Engineer: The target is pyrroloquinoline quinone biosynthesis protein PqqD: MKSKVNFDAAYIPSEDLVCREIEGELIIVPLVAGMGDIEDELFTLNETGRAVWAKLDGKKSLKAVTEELSAEYEAPPDEIKRDVIGLAEELLKRKMIVEASKK

The starting nanobody is: DVQLVESGGGLVQPGGSLRLSCAASGRTFSGNAMGWFRQAPGKEREFIGAINLSSGRTYYAVSEKGRFTISRDNSKNTLYLQMNSLRPEDTAVYYCAAPRHGLYSHGPENYGYWGQGTLVTVSS

In silico complex, binder last:
Amino acid sequence: MKSKVNFDAAYIPSEDLVCREIEGELIIVPLVAGMGDIEDELFTLNETGRAVWAKLDGKKSLKAVTEELSAEYEAPPDEIKRDVIGLAEELLKRKMIVEASKK
Amino acid sequence: DVQLVESGGGLVQPGGSLRLSCAASGRTFSGNAMGWFRQAPGKEREFIGAINLSSGRTYYAVSEKGRFTISRDNSKNTLYLQMNSLRPEDTAVYYCAAPRHGLYSHGPENYGYWGQGTLVTVSS
Repeated sequence: MKSKVNFDAAYIPSEDLVCREIEGELIIVPLVAGMGDIEDELFTLNETGRAVWAKLDGKKSLKAVTEELSAEYEAPPDEIKRDVIGLAEELLKRKMIVEASKK
Repeated sequence: DVQLVESGGGLVQPGGSLRLSCAASGRTFSGNAMGWFRQAPGKEREFIGAINLSSGRTYYAVSEKGRFTISRDNSKNTLYLQMNSLRPEDTAVYYCAAPRHGLYSHGPENYGYWGQGTLVTVSS
């Protein structure tokens, strides 16, 4: 069952991973067991996935992230929104991002 | 949305070579990667490799060292899988796939678009 994200909430990458950028993509290396789907699985964010990831700073909501990307890319805004939400849900399911604490 | 159609499967003798094609149509914001999988009878889908369509960078399953090569047409509409030194154990239905979002890996769960597959039979 997919984890749902809150579009009005901010998310931040988990501290339990490290990332390495290679040729415009981001390789995510989990530091704890159980973060991926398959043992020792590595994950890659393509150029647009990396662009979303770079904006997950624990301060901007997914709505704000979507708005910034809509200003930067020539894609339909509703497509960008769907992809931001979908990517965030996949990352949350794998515990690669967490919802930032509200004050 | 993305639609994917594989072709090029068939019967080939052990030691032979075969080139598979995947025609892709459509686009999404996050559609810059594609992968190849295969599924032998009674087995789960197995990751072969993936390619970033913009850069041409390729990723392969460790088990596929040196026999399989993924490439793309410069038009960005066709993905290829070159298979050399084929063995009977390579007999499977071969699928191309595309991520639904900008995350991809070895796991088929990260791929939301799939072709119907093309059968490769390696037999004497």

Analyst: All structures and binding changes here come from computational prediction, not measurement.

Engineer: Numbering each chain sequentially, what does the binder mutation Gly102→Ser in CDR3 do to binding?

Analyst: Predicted binding weakens. Gly102 forms a backbone-to-backbone hydrogen bond with target Asn46, while the serine variant has no reliable pose. Such a close approach probably leaves little room for a side chain.

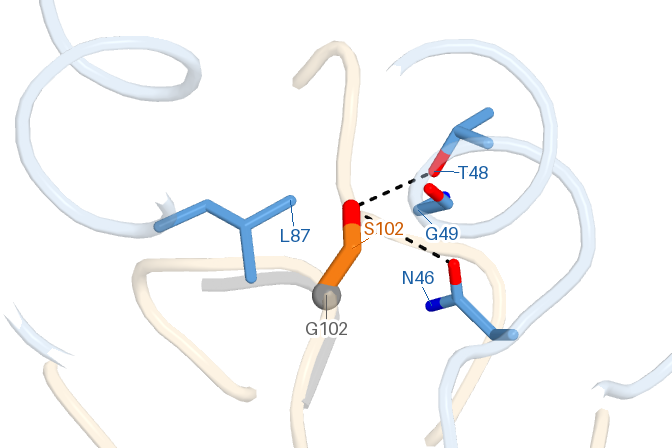
Gly102→Ser, with the old residue gray, the new one orange, and target Asn46, Thr48, Gly49 and Leu87 blue. Each close-up shows one of several predicted models, with close polar atoms joined by dashes; the text counts only contacts that most of the models share.

Engineer: Give me a call on Asn52→Arg in CDR2: keep, cut, or indifferent?

Analyst: Cut; modelled binding worsens. Asn52 hydrogen-bonds to target Glu25 and Glu47. Arginine complements their charge, yet the variant cannot be placed confidently, suggesting that a short polar group fits better.

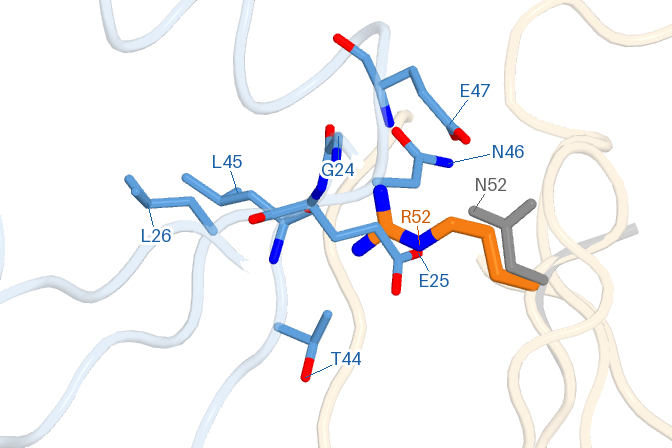
Asn52→Arg overlaid on the parent pose, with target Glu25 and Glu47.

Engineer: If Glu109→Asp in CDR3 is the only difference from the parent sequence, does binding stay the same?

Analyst: Yes, roughly, in the prediction, so Glu109 stays. Glutamate forms a salt bridge with target Lys93 but lies near the like-charged Asp37. Aspartate only grazes target Arg94, so losing an attraction and a repulsion may cancel out.

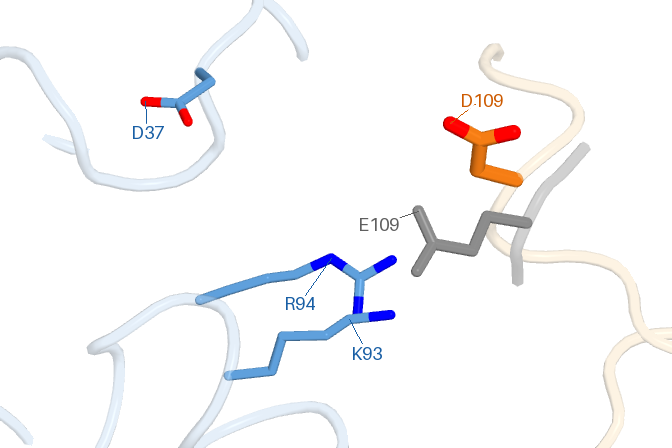
Glu109→Asp with target Asp37, Lys93 and Arg94.

Engineer: What consequence does Phe29→Lys in CDR1 have?

Analyst: Binding is predicted to weaken. Phe29 rests against target Thr48, Tyr73, Glu79, Ile80 and Asp83. The lysine variant has no dependable pose, perhaps because lysine replaces that broad contact poorly.

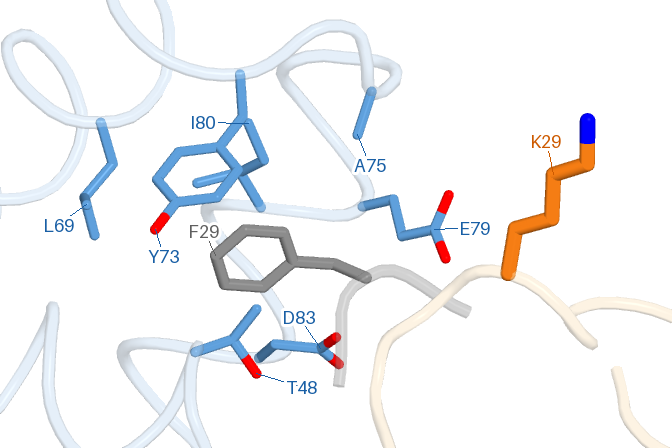
Phe29→Lys overlaid on the parent pose, with target Thr48, Tyr73 and Ile80.

Engineer: Keep, cut, or indifferent on Ala33→Met in CDR1?

Analyst: Cut; computed binding worsens. Alanine just brushes target Asn46, and with methionine the binding geometry is uncertain. The longer side chain may crowd the site.

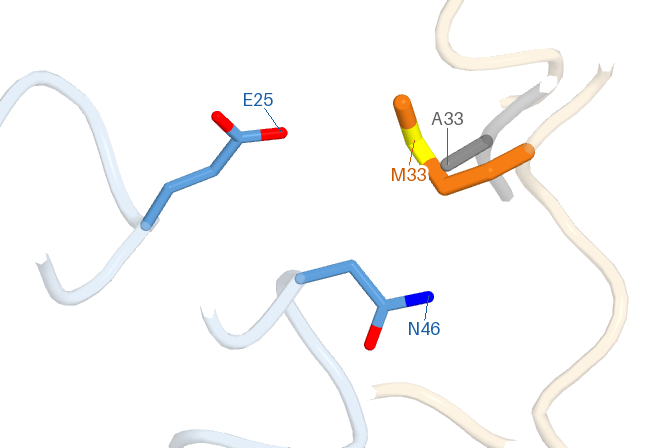
Ala33→Met with target Glu25 and Asn46.

Engineer: With only Ser105→Tyr in CDR3, does binding remain the same?

Analyst: No, it is expected to decrease. Serine hydrogen-bonds to target Glu41 and sits against it and Phe43. Tyrosine yields no trustworthy pose; it keeps a hydroxyl, but its ring may be too bulky.

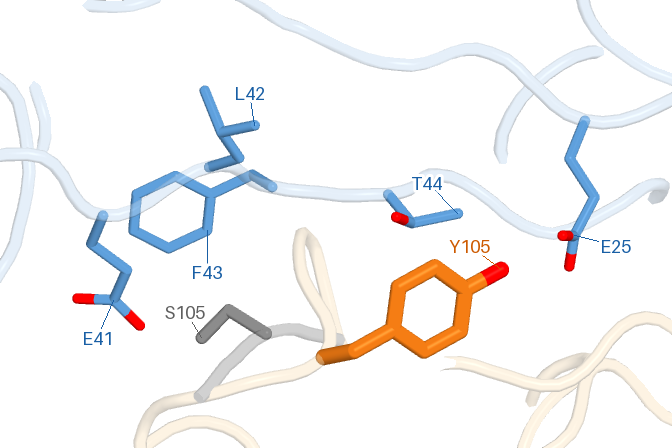
Ser105→Tyr overlaid on the parent pose, with target Glu41 and Phe43.

Engineer: How does Asn110→Ser in CDR3 affect binding?

Analyst: Predicted binding strengthens, and this becomes the parent sequence. A hydrogen bond to target Arg94 fades to a light touch. Binder Ser105 switches its hydrogen bond from target Glu41 to Asp40, which the binder's Gly107 backbone also engages, while binder Leu103 and Tyr104 lose some packing. The loop may settle differently, but these mixed changes do not clearly explain the gain.

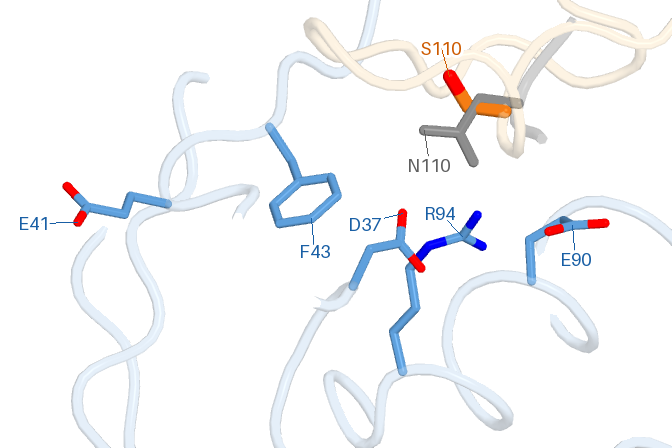
Asn110→Ser with target Glu41, Phe43 and Arg94.

Engineer: What is your call on Gly102→Ile?

Analyst: Cut; modelled binding worsens sharply. Glycine's backbone bond to target Asn46 gives way to an unresolved pose. Alongside the serine round, this suggests a tight space that tolerates a branched side chain even less.

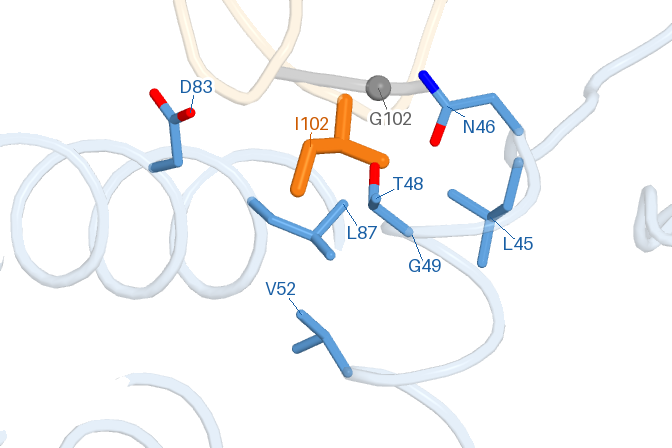
Gly102→Ile with target Leu45, Asn46 and Leu87.

Engineer: If His106→Tyr in CDR3 is the sole change, is binding the same?

Analyst: No, predicted binding decreases. Histidine makes only marginal contact with target Asp40, and the tyrosine variant cannot be placed reliably. A larger neutral ring may suit this acidic loop poorly.

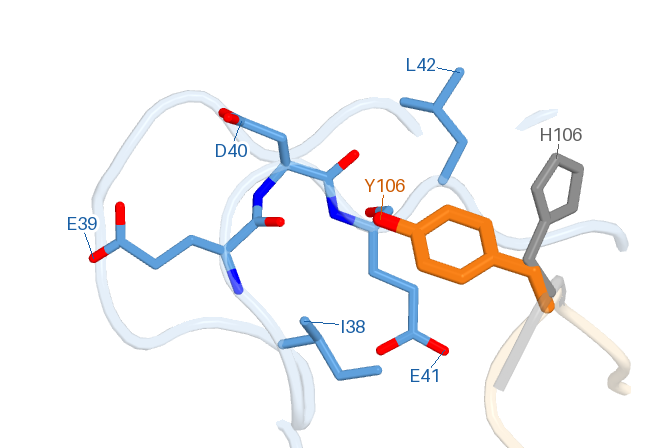
His106→Tyr with target Glu39, Asp40 and Glu41.

Engineer: What follows from Tyr104→Gln in CDR3?

Analyst: Computed binding becomes much weaker. Tyrosine hydrogen-bonds to target Glu25, lies against target Thr44 and pairs backbones with it. Glutamine gives no convincing pose, so hydrogen-bonding ability alone seems insufficient.

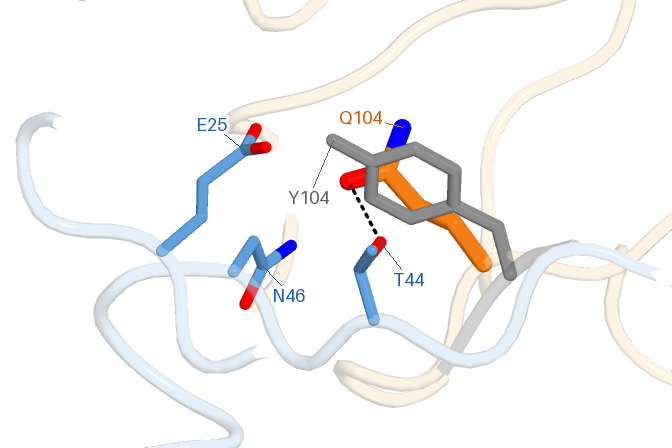
Tyr104→Gln with target Glu25, Thr44 and Asn46.

Engineer: And Tyr104→Lys: keep, cut, or indifferent?

Analyst: Cut; predicted binding is far worse. Lysine could in principle pair with target Glu25, but no reliable arrangement replaces tyrosine's contacts there and at Thr44. Charge apparently cannot substitute for the ring and its hydroxyl.

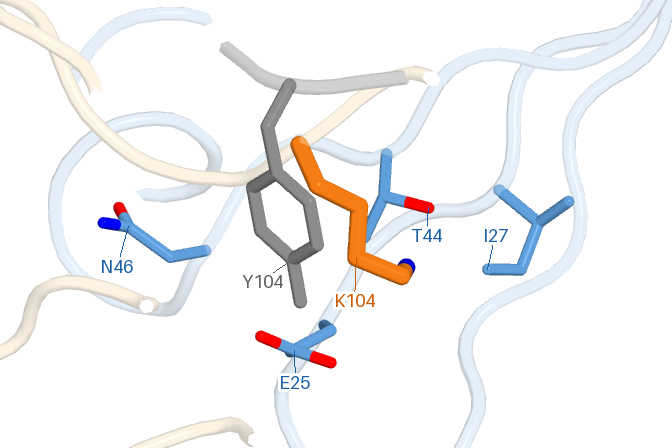
Tyr104→Lys overlaid on the parent pose, with target Glu25 and Thr44.

Engineer: Does binding hold steady with Ser30→Asp alone, in CDR1?

Analyst: No, it is expected to fall. Serine's backbone hydrogen-bonds to target Asn46 and Asp83, and its hydroxyl also bonds to Asp83. The aspartate variant's pose is uncertain, plausibly because it brings two negative charges together.

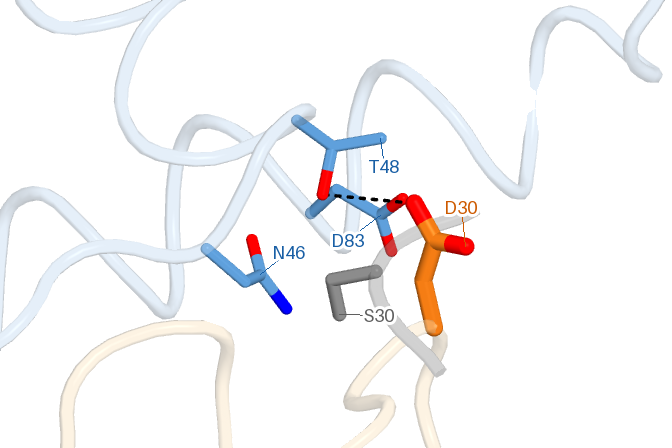
Ser30→Asp with target Asn46, Thr48 and Asp83.

Engineer: What does Phe29→Arg do to binding?

Analyst: Predicted binding is about unchanged, and Phe29 stays. Phenylalanine's extensive packing shrinks to glancing contacts with target Thr48, Ala75 and Glu79. The acidic surroundings might compensate, but lysine fares worse in its own round, and the contacts do not explain the difference.

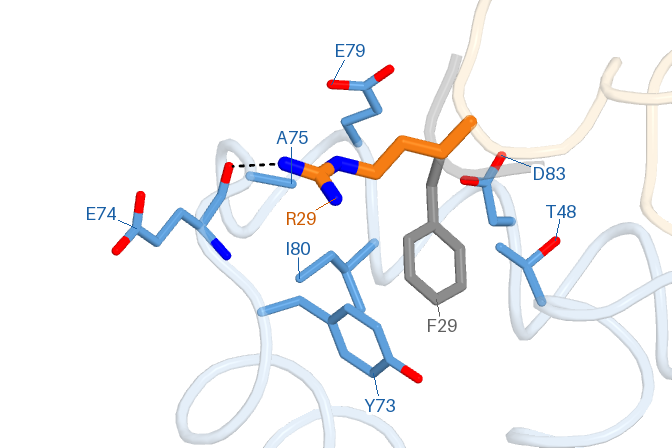
Phe29→Arg with target Thr48, Ala75 and Glu79.

Engineer: Give me a call on His106→Arg.

Analyst: Keep; modelled binding improves, so Arg106 joins Ser110 in the parent sequence. Where histidine skims target Asp40, arginine lies against target Ile38 and hydrogen-bonds to the Glu39 backbone. Its reach and positive charge probably suit this acidic loop better than either ring does.

Nearby contacts shift too. Binder Leu103 trades target Arg94 for Phe43, binder Ser105 returns to target Glu41, and the hydrogen bonds to target Asp40 disappear.

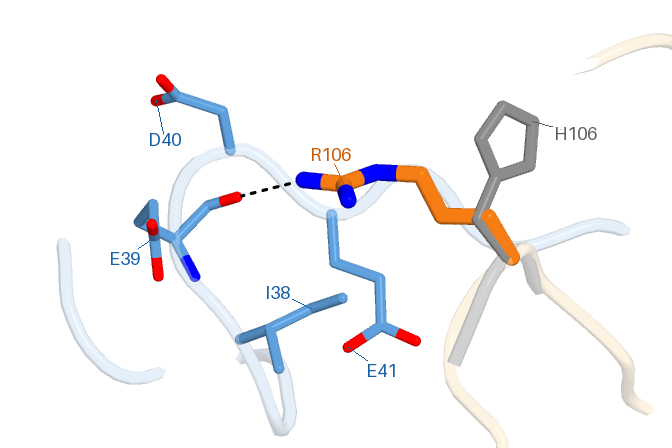
His106→Arg with target Ile38, Glu39, Asp40 and Glu41.

Engineer: If Ser30→Gly is the only difference, does binding remain the same?

Analyst: No, it is predicted to increase, and Gly30 enters the parent sequence. The backbone bond to target Asn46 persists while the bonds to target Asp83 go. Lost contacts do not explain a gain, though glycine's small size or backbone freedom may ease the fit.

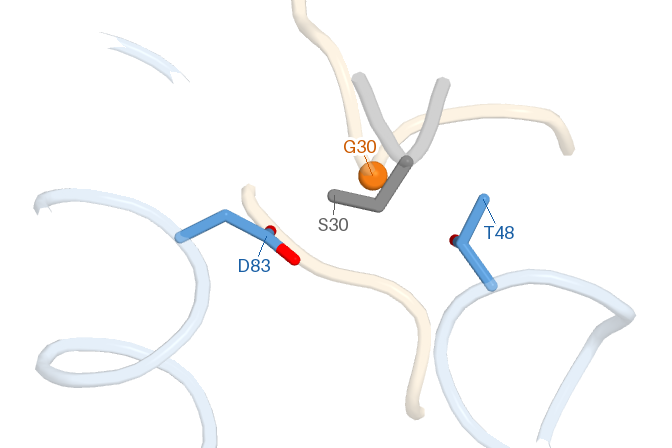
Ser30→Gly with target Thr48 and Asp83.

Engineer: What is the consequence of Thr28→Asn in CDR1?

Analyst: Computed binding weakens. Both residues merely graze target Glu79, so local contacts offer no explanation. Elsewhere, binder Arg106 loses its packing against target Ile38, which may contribute.

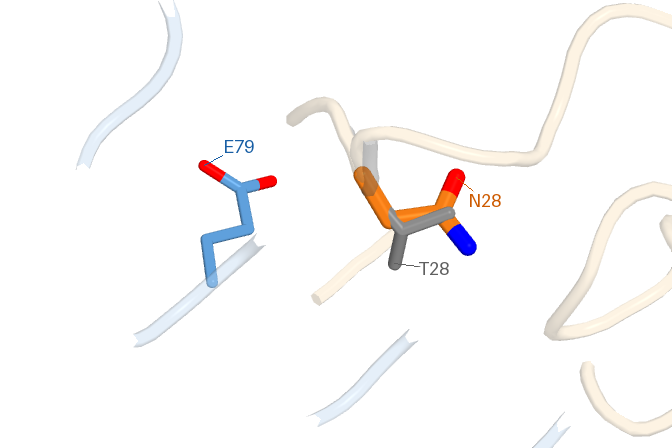
Thr28→Asn with target Glu79.

Engineer: Keep, cut, or indifferent on Gly30→Ala?

Analyst: Cut; predicted binding worsens. Alanine retains the backbone bond to target Asn46 and adds contact with target Asp83. Since serine and aspartate also trail glycine, even a methyl group may crowd this spot or restrict the loop.

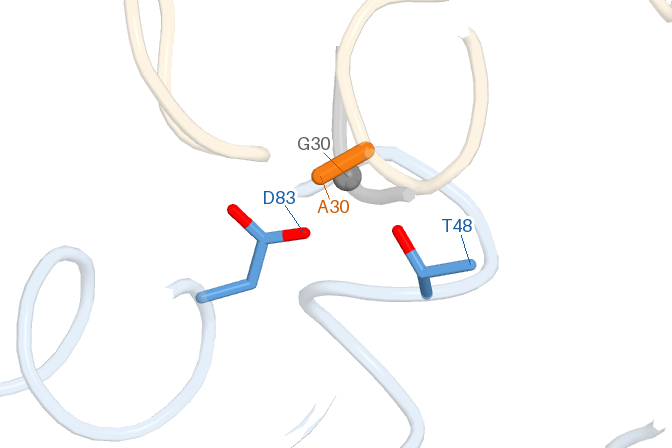
Gly30→Ala with target Thr48 and Asp83.

Engineer: With Tyr104→Ile as the only mutation, is binding unchanged?

Analyst: No, modelled binding drops steeply. Tyrosine's contacts with target Glu25 and Thr44 give way to an undetermined pose. Hydrophobic bulk seems as inadequate a replacement as polarity or charge.

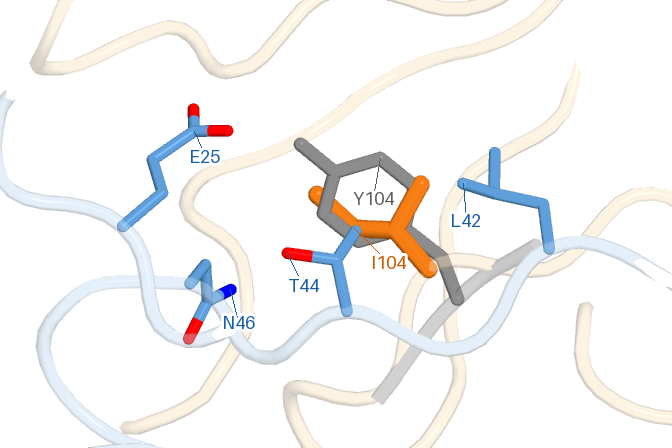
Tyr104→Ile with target Glu25, Leu42, Thr44 and Asn46.

Engineer: Which design ranks best overall?

Analyst: The one carrying Ser30→Gly, His106→Arg and Asn110→Ser. Its predicted binding is far better than the starting nanobody's, with moderate confidence in the interface.

Its sequence is: DVQLVESGGGLVQPGGSLRLSCAASGRTFGGNAMGWFRQAPGKEREFIGAINLSSGRTYYAVSEKGRFTISRDNSKNTLYLQMNSLRPEDTAVYYCAAPRHGLYSRGPESYGYWGQGTLVTVSS

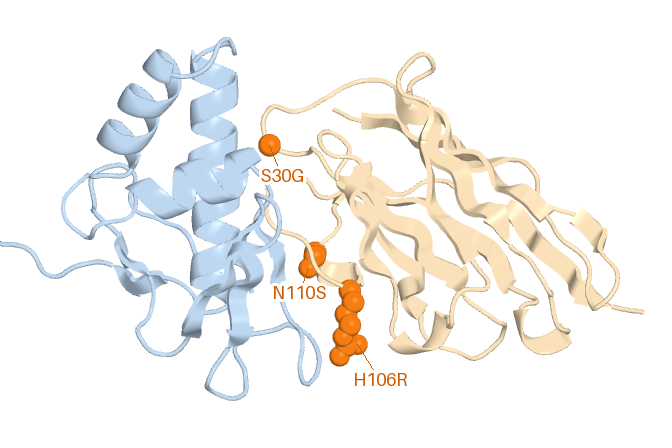
The whole final complex, with the target pale blue, the binder pale orange and the mutated positions as orange spheres.

Engineer: What does this target want from a binder?

Analyst: The predictions favor a CDR3 that pairs backbones with target Thr44 and Asn46, using glycine at binder position 102 and tyrosine at 104, which also reaches target Glu25. Between them, binder Leu103 covers the hydrophobic target residues Phe43, Leu45 and Leu91, although no round varies it. Along the target's acidic loop, they favor a small polar residue at binder position 105 and arginine at 106, with serine further along at 110.

In the binder's other loops, they favor glycine at 30, a small residue at 33, and asparagine at 52 to bridge target Glu25 and Glu47. Phenylalanine at 29 provides broad packing, though arginine does about as well.

They disfavor side chains at binder positions 30 and 102, added bulk at 33, 52 and 105, and replacing Tyr104, as well as asparagine at 28, lysine at 29 and tyrosine at 106. Although this target surface is acidic, adding positive charge improves predicted binding only at 106 among the positions tried, so fit appears to matter more than charge alone.